The target is a bacterial DUF1569 domain-containing protein.

Target sequence: MDLFKNENCENLLLRIENLSKNSKKQWGNLSHEQMLAHCSKVLNVALNHYEKQLFIGKLFGKFVVKGILKNKTEMKHGIKSSKILFEEFPRSIEEEKESLTSNLKKFHEKGSAFFENKLHPFFGRLTSSEWSELTYKHLNHHLSQFSC

Starting minibinder: HAETPEERQARYREFISNVQRFLAFVENYKEPKIRKARRKLIRLVAEAQKGPITEKAAAKVRAQSLYLFKLWLEDANISPY

The predicted pose of the binder on its target:
Amino acid sequence: MDLFKNENCENLLLRIENLSKNSKKQWGNLSHEQMLAHCSKVLNVALNHYEKQLFIGKLFGKFVVKGILKNKTEMKHGIKSSKILFEEFPRSIEEEKESLTSNLKKFHEKGSAFFENKLHPFFGRLTSSEWSELTYKHLNHHLSQFSC
Amino acid sequence: HAETPEERQARYREFISNVQRFLAFVENYKEPKIRKARRKLIRLVAEAQKGPITEKAAAKVRAQSLYLFKLWLEDANISPY
């Protein structure tokens, strides 16, 4: 999915807006607020500048990204996020919804040219299409986790 | 520009160096499958370093590294994403 298109970004923003404390969690141990904070941190990684790929990313990044792009199942099997991407003490659901909404809008506003060949600290250099698809799959996974 | 033999050896040595860092990174995991896979990878790295690193030896190290990585991800229950 091309998140640089307005319609596609707006659809994700509506799904985030529809999340409430009453939204049913389908799997995993994250709270609503923890899921939102996690998604926001992942977008911060996309928006940040990195000079070097991590050594473990140099070994395995291309393998993992190919797996995600070709096979959707690896994102569904309850794998915990790394501790750097996990927020144990999130803010209120309203505050975390605002944070995630803001970061998704920033991702969209930066546009495809900003992301073309941009370095991901684990996955390495990605095309704008790969950035868009990975970001969509991750957000779709966690929004679906909470029935949104 | 085509890769020279010297550039290829440098690339293989950097790869092996990163694998050795990964071996150290996971050395304290107690899961038997991880420990067994780690011991095999140590042996393959040692064999690859007996002389100039061949494409065959690098491929064996890469395959075993990926297997260990998958076992580590499952045991640690950690996403790189």

Every structure and binding outcome here is a computed prediction, with no experiment behind it.

## Arg21Asn

Arg21, in the binder's first helix, rests against target Phe55. What does Arg21Asn mean for binding?

Predicted binding falls. Asparagine still reaches Phe55, but arginine's long chain and charged tip may suit that aromatic ring better.

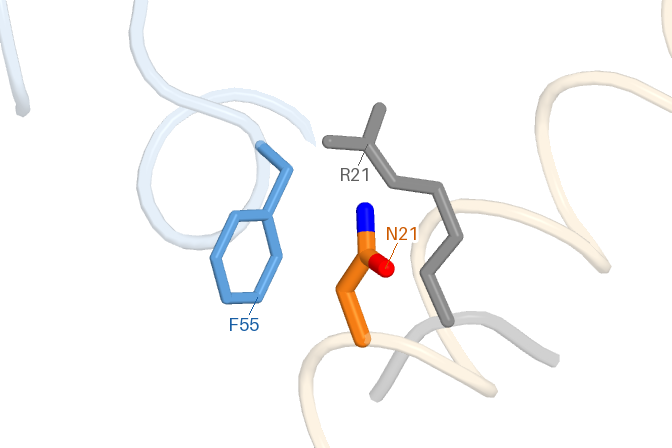
Arg21Asn beside target Phe55, with the old side chain gray, the new one orange and target residues blue. These views use one predicted model apiece and draw its polar contacts as dashes; only those that persist from model to model count as bonds in the text.

## Phe22Pro

Next door, binder Phe22 lies against target Ile56, Leu59 and Phe60. Is Phe22Pro tolerated?

No, predicted affinity drops sharply, and no reliable bound structure emerges. Proline probably disrupts the helix while removing a large hydrophobic contact.

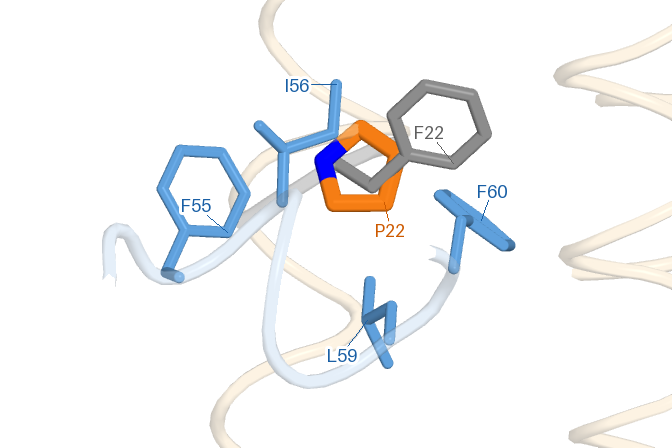
Phe22Pro, laid onto the earlier pose, with target Phe55, Ile56, Leu59 and Phe60.

## Asn18Leu

Binder Asn18, also in the first helix, touches target Phe55 and Leu59. How does Asn18Leu look?

Promising: predicted binding improves, and this mutant becomes the current lead. Leucine meets target Phe55 and Lys58, while binder Val19 gains target Leu59 and binder Phe25 gains target Phe55. A nonpolar, helix-friendly residue likely suits this greasy patch, even though binder Glu14 loses its salt bridge to target Lys58 and binder Lys70 leaves target Phe63.

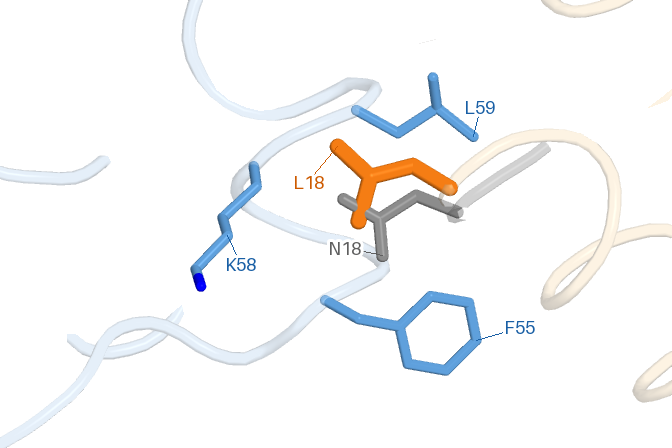
Asn18Leu with target Phe55, Lys58 and Leu59.

## Arg21Ile and Ser65Gly

Binder Arg21 contacts target Phe55, and Ser65, in the third helix, contacts target Phe60. What follows from Arg21Ile with Ser65Gly?

Predicted binding is greatly reduced, with no trustworthy pose. Branched isoleucine and flexible glycine could each unsettle a helix, but their effects cannot be separated.

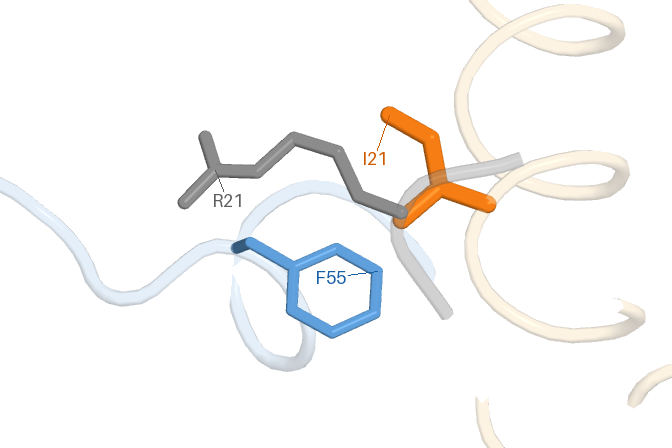
Arg21Ile beside target Phe55.

## Leu66Lys

Binder Leu66, in the third helix, touches target Phe60 and Phe63. Can the interface accept Leu66Lys?

Yes, with predicted affinity about unchanged. Lysine keeps only Phe63, perhaps through its hydrocarbon stem, and binder Asn77 gains a backbone hydrogen bond with target Lys80. The current lead stays.

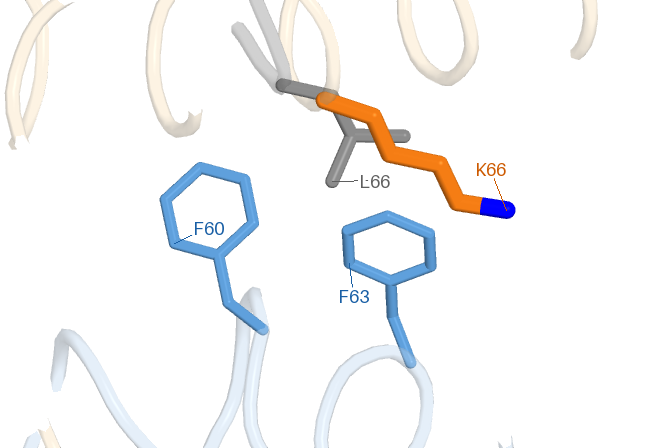
Leu66Lys with target Phe60 and Phe63.

## Phe22Leu and Tyr81Leu

Binder Phe22 covers target Ile56, Leu59 and Phe60, while Tyr81, ending the binder's tail, now only grazes target Trp27, Gly28, His141 and Gln145. How do Phe22Leu and Tyr81Leu fare?

Very poorly: modelled binding deteriorates steeply. Leu81 finds target Met75, but Leu22 misses target Ile56, and binder Val19, Phe69 and Trp72 each lose a contact. Shrinking position 22 may loosen the hydrophobic core of the interface, though neither mutation is tested alone.

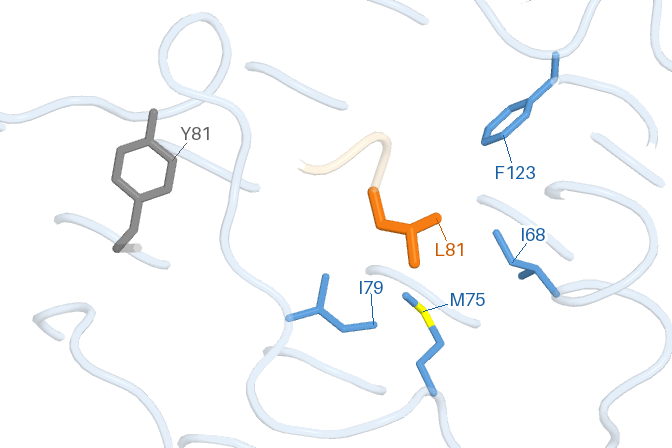
Tyr81Leu, with the old binder laid onto the new pose, near target Ile68, Met75, Ile79 and Phe123.

## Tyr81His

Binder Tyr81 only skims the target around Trp27 and His141. What is the consequence of Tyr81His?

Predicted binding is essentially unaltered. Histidine makes no lasting contact, suggesting that the tyrosine contributes little to the current lead.

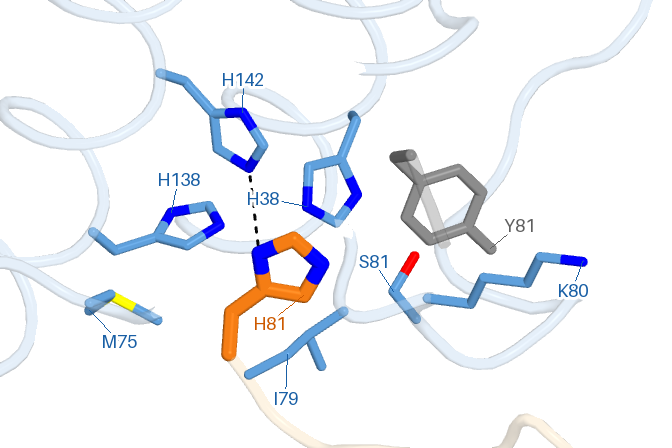
Tyr81His, with the old binder laid onto the new pose, near target His38, Met75, His138 and His142.

## Leu73Met and Ser79Gly

Neither binder Leu73, in the third helix, nor Ser79, in the tail, holds on to the target. Are Leu73Met and Ser79Gly tolerated?

Yes, computed affinity hardly moves. Met73 stays clear and Gly79 brushes target Ser82. Binder Leu18 loses target Phe55 and binder Phe69 loses target Val64, apparently at little cost.

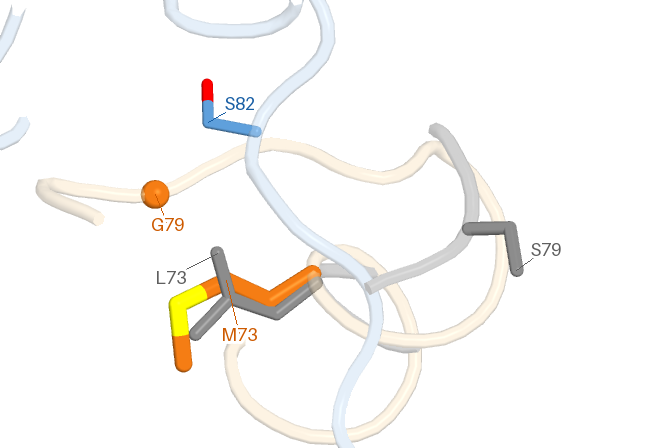
Ser79Gly and Leu73Met, with the old binder laid onto the new pose, and target Ser82.

## Leu18Met and Ile78Tyr

Binder Leu18 sits against target Phe55 and Lys58, and tail residue Ile78 grazes target Lys80. How does Leu18Met with Ile78Tyr look?

Poor: predicted binding weakens. Met18 keeps only Lys58, and Tyr78 skims target Ser81, while binder Tyr81 gains hydrogen bonds to the backbone of target Leu134 and His138. Losing Phe55 might matter, but the previous mutant lost that contact harmlessly, so the cause is unclear.

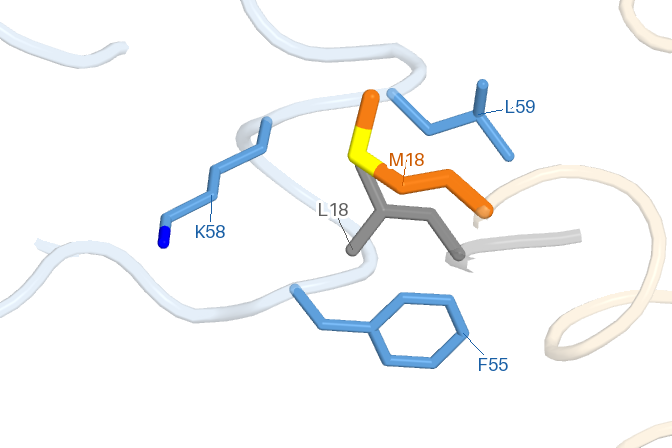
Leu18Met with target Phe55, Lys58 and Leu59.

## Arg21Leu

Binder Arg21 still leans on target Phe55. What does Arg21Leu do to binding?

It reduces predicted binding. Leu21 touches Phe55, but binder Leu18 no longer does, and binder Tyr81's new contacts with target Leu134 do not compensate. With both polar and nonpolar replacements falling short, arginine's reach or charge probably matters.

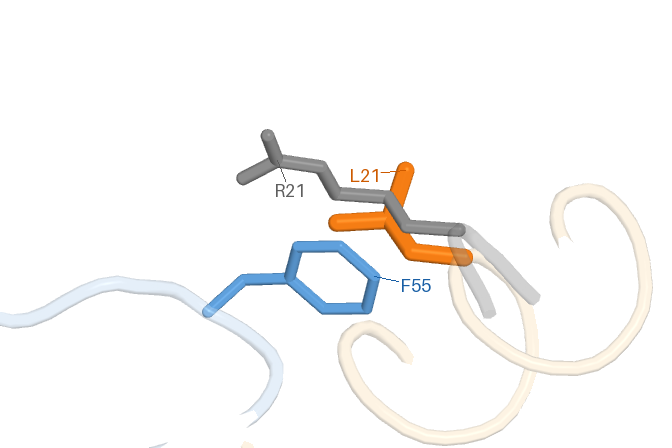
Arg21Leu beside target Phe55.

## Ile78Phe and Tyr81Phe

Binder Ile78 and Tyr81 make only glancing contacts, near target Lys80 and Trp27 respectively. Does affinity survive Ile78Phe with Tyr81Phe?

Yes, it is predicted to stay about level. Phe78 meets target Ser82, Phe81 nestles among target Val42, Met75, Phe123, Leu134 and His138, and binder Pro80 gains target Phe123. Extra contacts from a probably mobile tail need not bring an advantage.

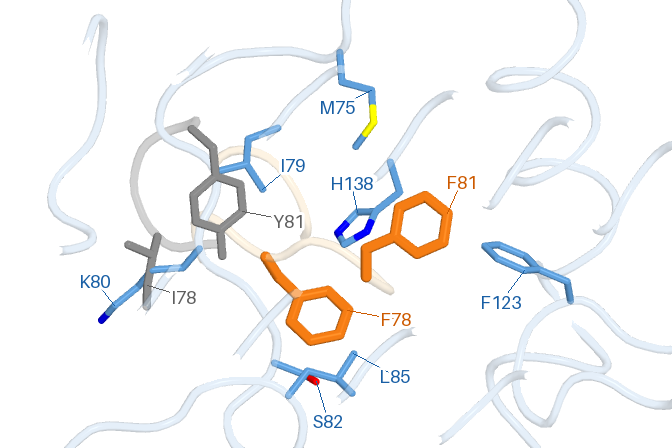
Tyr81Phe and Ile78Phe, with the old binder laid onto the new pose, near target Met75, Ser82, Phe123 and His138.

## Phe25Leu and Tyr81Met

Binder Phe25, in the first helix, touches target Phe55 and Ile56, while Tyr81 remains loosely engaged. What are the prospects for Phe25Leu with Tyr81Met?

Promising: predicted binding improves, and both mutations enter the current lead. Leu25 keeps only Phe55, and Met81 just brushes target His38 and His138. These contacts do not explain the gain, and neither mutation can be credited alone.

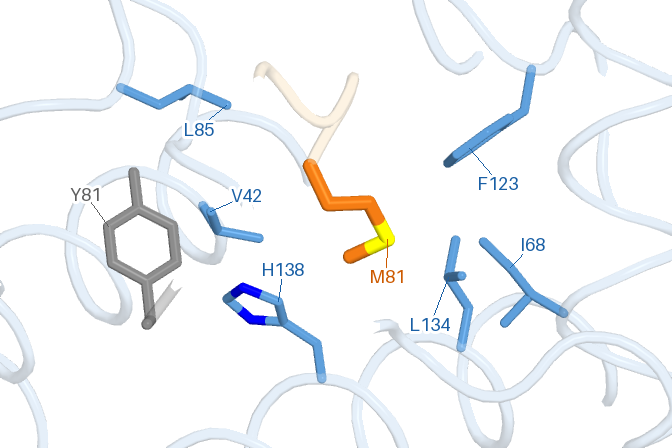
Tyr81Met, with the old binder laid onto the new pose, near target Val42, Phe123, Leu134 and His138.

## Leu66Lys on the current lead

Binder Leu66 still spans target Phe60 and Phe63. What does Leu66Lys mean in this background?

Predicted binding is much the same, so leucine stays. Lysine again keeps only Phe63, while binder Asn77 gains target Lys80 and binder Pro80 gains target Phe123. Position 66 may be exposed enough to accommodate a charge.

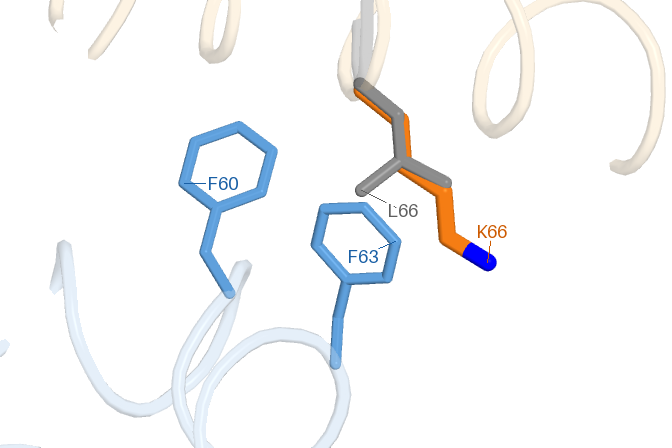
Leu66Lys beside target Phe60 and Phe63.

## Phe15His and Lys36Ala

Binder Phe15, in the first helix, touches target Leu59, whereas Lys36, in the second, has no stable contact. Are Phe15His and Lys36Ala tolerated?

Yes, with little change in predicted affinity. His15 retains Leu59 and Ala36 stays off the target. A smaller, more polar ring seems sufficient at position 15.

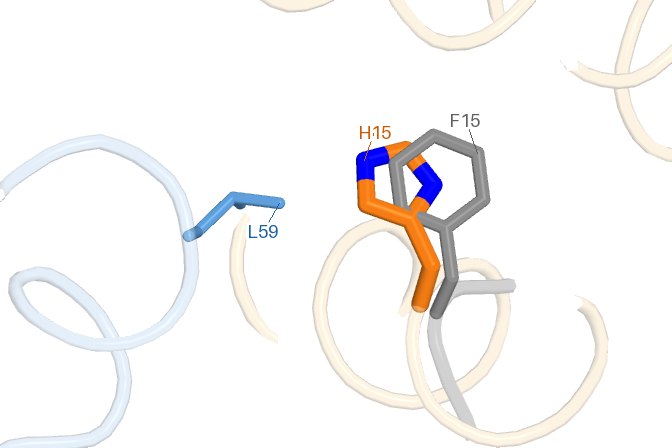
Phe15His beside target Leu59.

## Leu66Lys and Tyr67Val

Binder Leu66 contacts target Phe60 and Phe63, but its neighbour Tyr67 has no regular partner. How does Leu66Lys with Tyr67Val look?

Unremarkable, with modelled binding about unchanged. Lys66 holds Phe63 and Val67 makes no lasting contact, so the tyrosine appears dispensable.

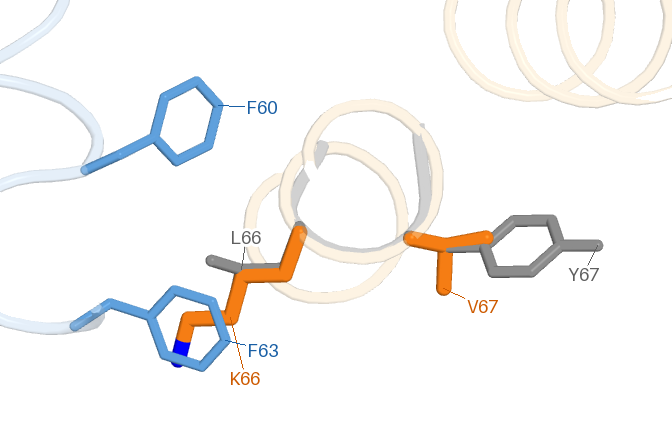
Leu66Lys and Tyr67Val with target Phe60 and Phe63.

## Phe69Asp and Glu74Ser

In the third helix, binder Phe69 presses against target Phe60 and Val64, while Glu74 makes no consistent contact. What follows from Phe69Asp with Glu74Ser?

Predicted binding falls drastically, leaving no dependable pose. Placing a negative charge against hydrophobic residues is the likely problem, although Glu74Ser may contribute.

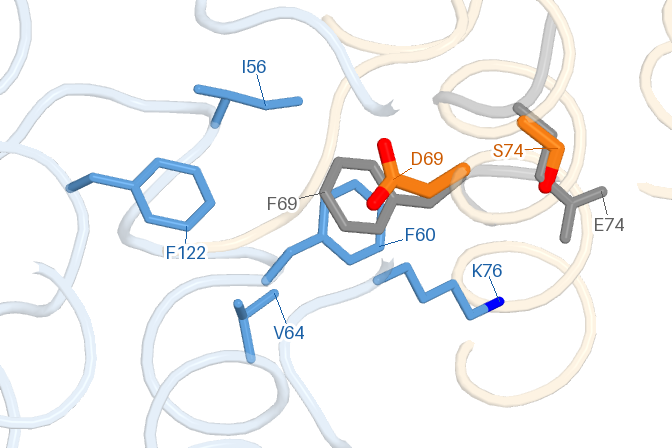
Phe69Asp and Glu74Ser, laid onto the earlier pose, with target Ile56, Phe60, Val64, Lys76 and Phe122.

## Leu66Lys and Phe69Leu

Binder Leu66 and Phe69 share target Phe60, and also touch target Phe63 and Val64 respectively. Is Leu66Lys with Phe69Leu tolerated?

No, predicted affinity declines. Lys66 keeps Phe63, Leu69 trades Val64 for Phe63, and binder Pro80 gains target Phe123. Because Leu66Lys alone makes little difference, Phe69Leu is the likely cause, perhaps because leucine fills the space less well.

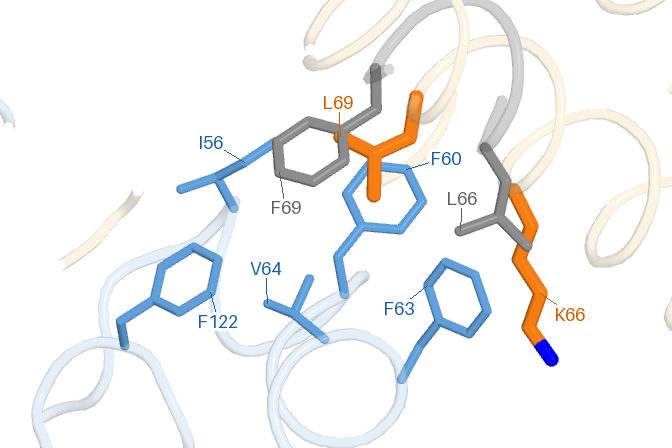
Phe69Leu and Leu66Lys with target Ile56, Phe60, Phe63, Val64 and Phe122.

## What this target wants

The best design carries Asn18Leu, Phe25Leu and Tyr81Met. It has a confidently modelled interface and is predicted to bind far better than the start.

Final sequence: HAETPEERQARYREFISLVQRFLALVENYKEPKIRKARRKLIRLVAEAQKGPITEKAAAKVRAQSLYLFKLWLEDANISPM

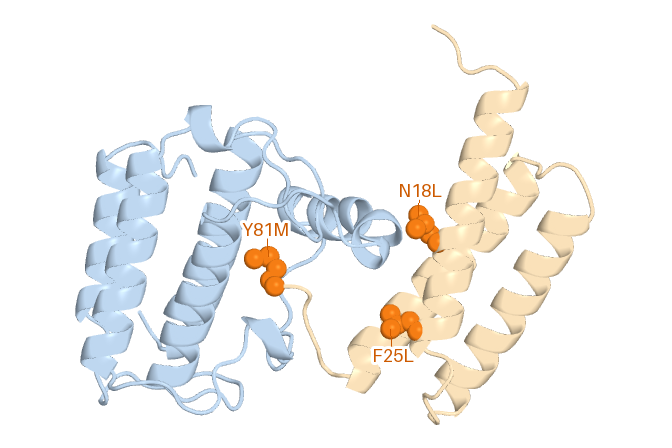
The final complex, with the target pale blue, the binder pale orange and side chains that differ from the start as orange spheres.

The predictions favor covering the target's hydrophobic helical surface, from Phe55 to Val64, with the binder's first and third helices. On the binder, they favor phenylalanines at 22 and 69, leucine at 18, and arginine at 21 against target Phe55. Leu25 and Met81 are supported only as a pair. Binder Val19, Ser65 and Lys70 add contacts, while position 15 accepts histidine and 66 accepts lysine. The tail tolerates several changes, but more contacts there do not reliably help.

The predictions argue against proline at 22 and replacing Arg21 with asparagine or leucine. Less certainly, because those mutations come in pairs, they also disfavor a smaller side chain at 22 or 69, a negative charge at 69, and glycine at 65.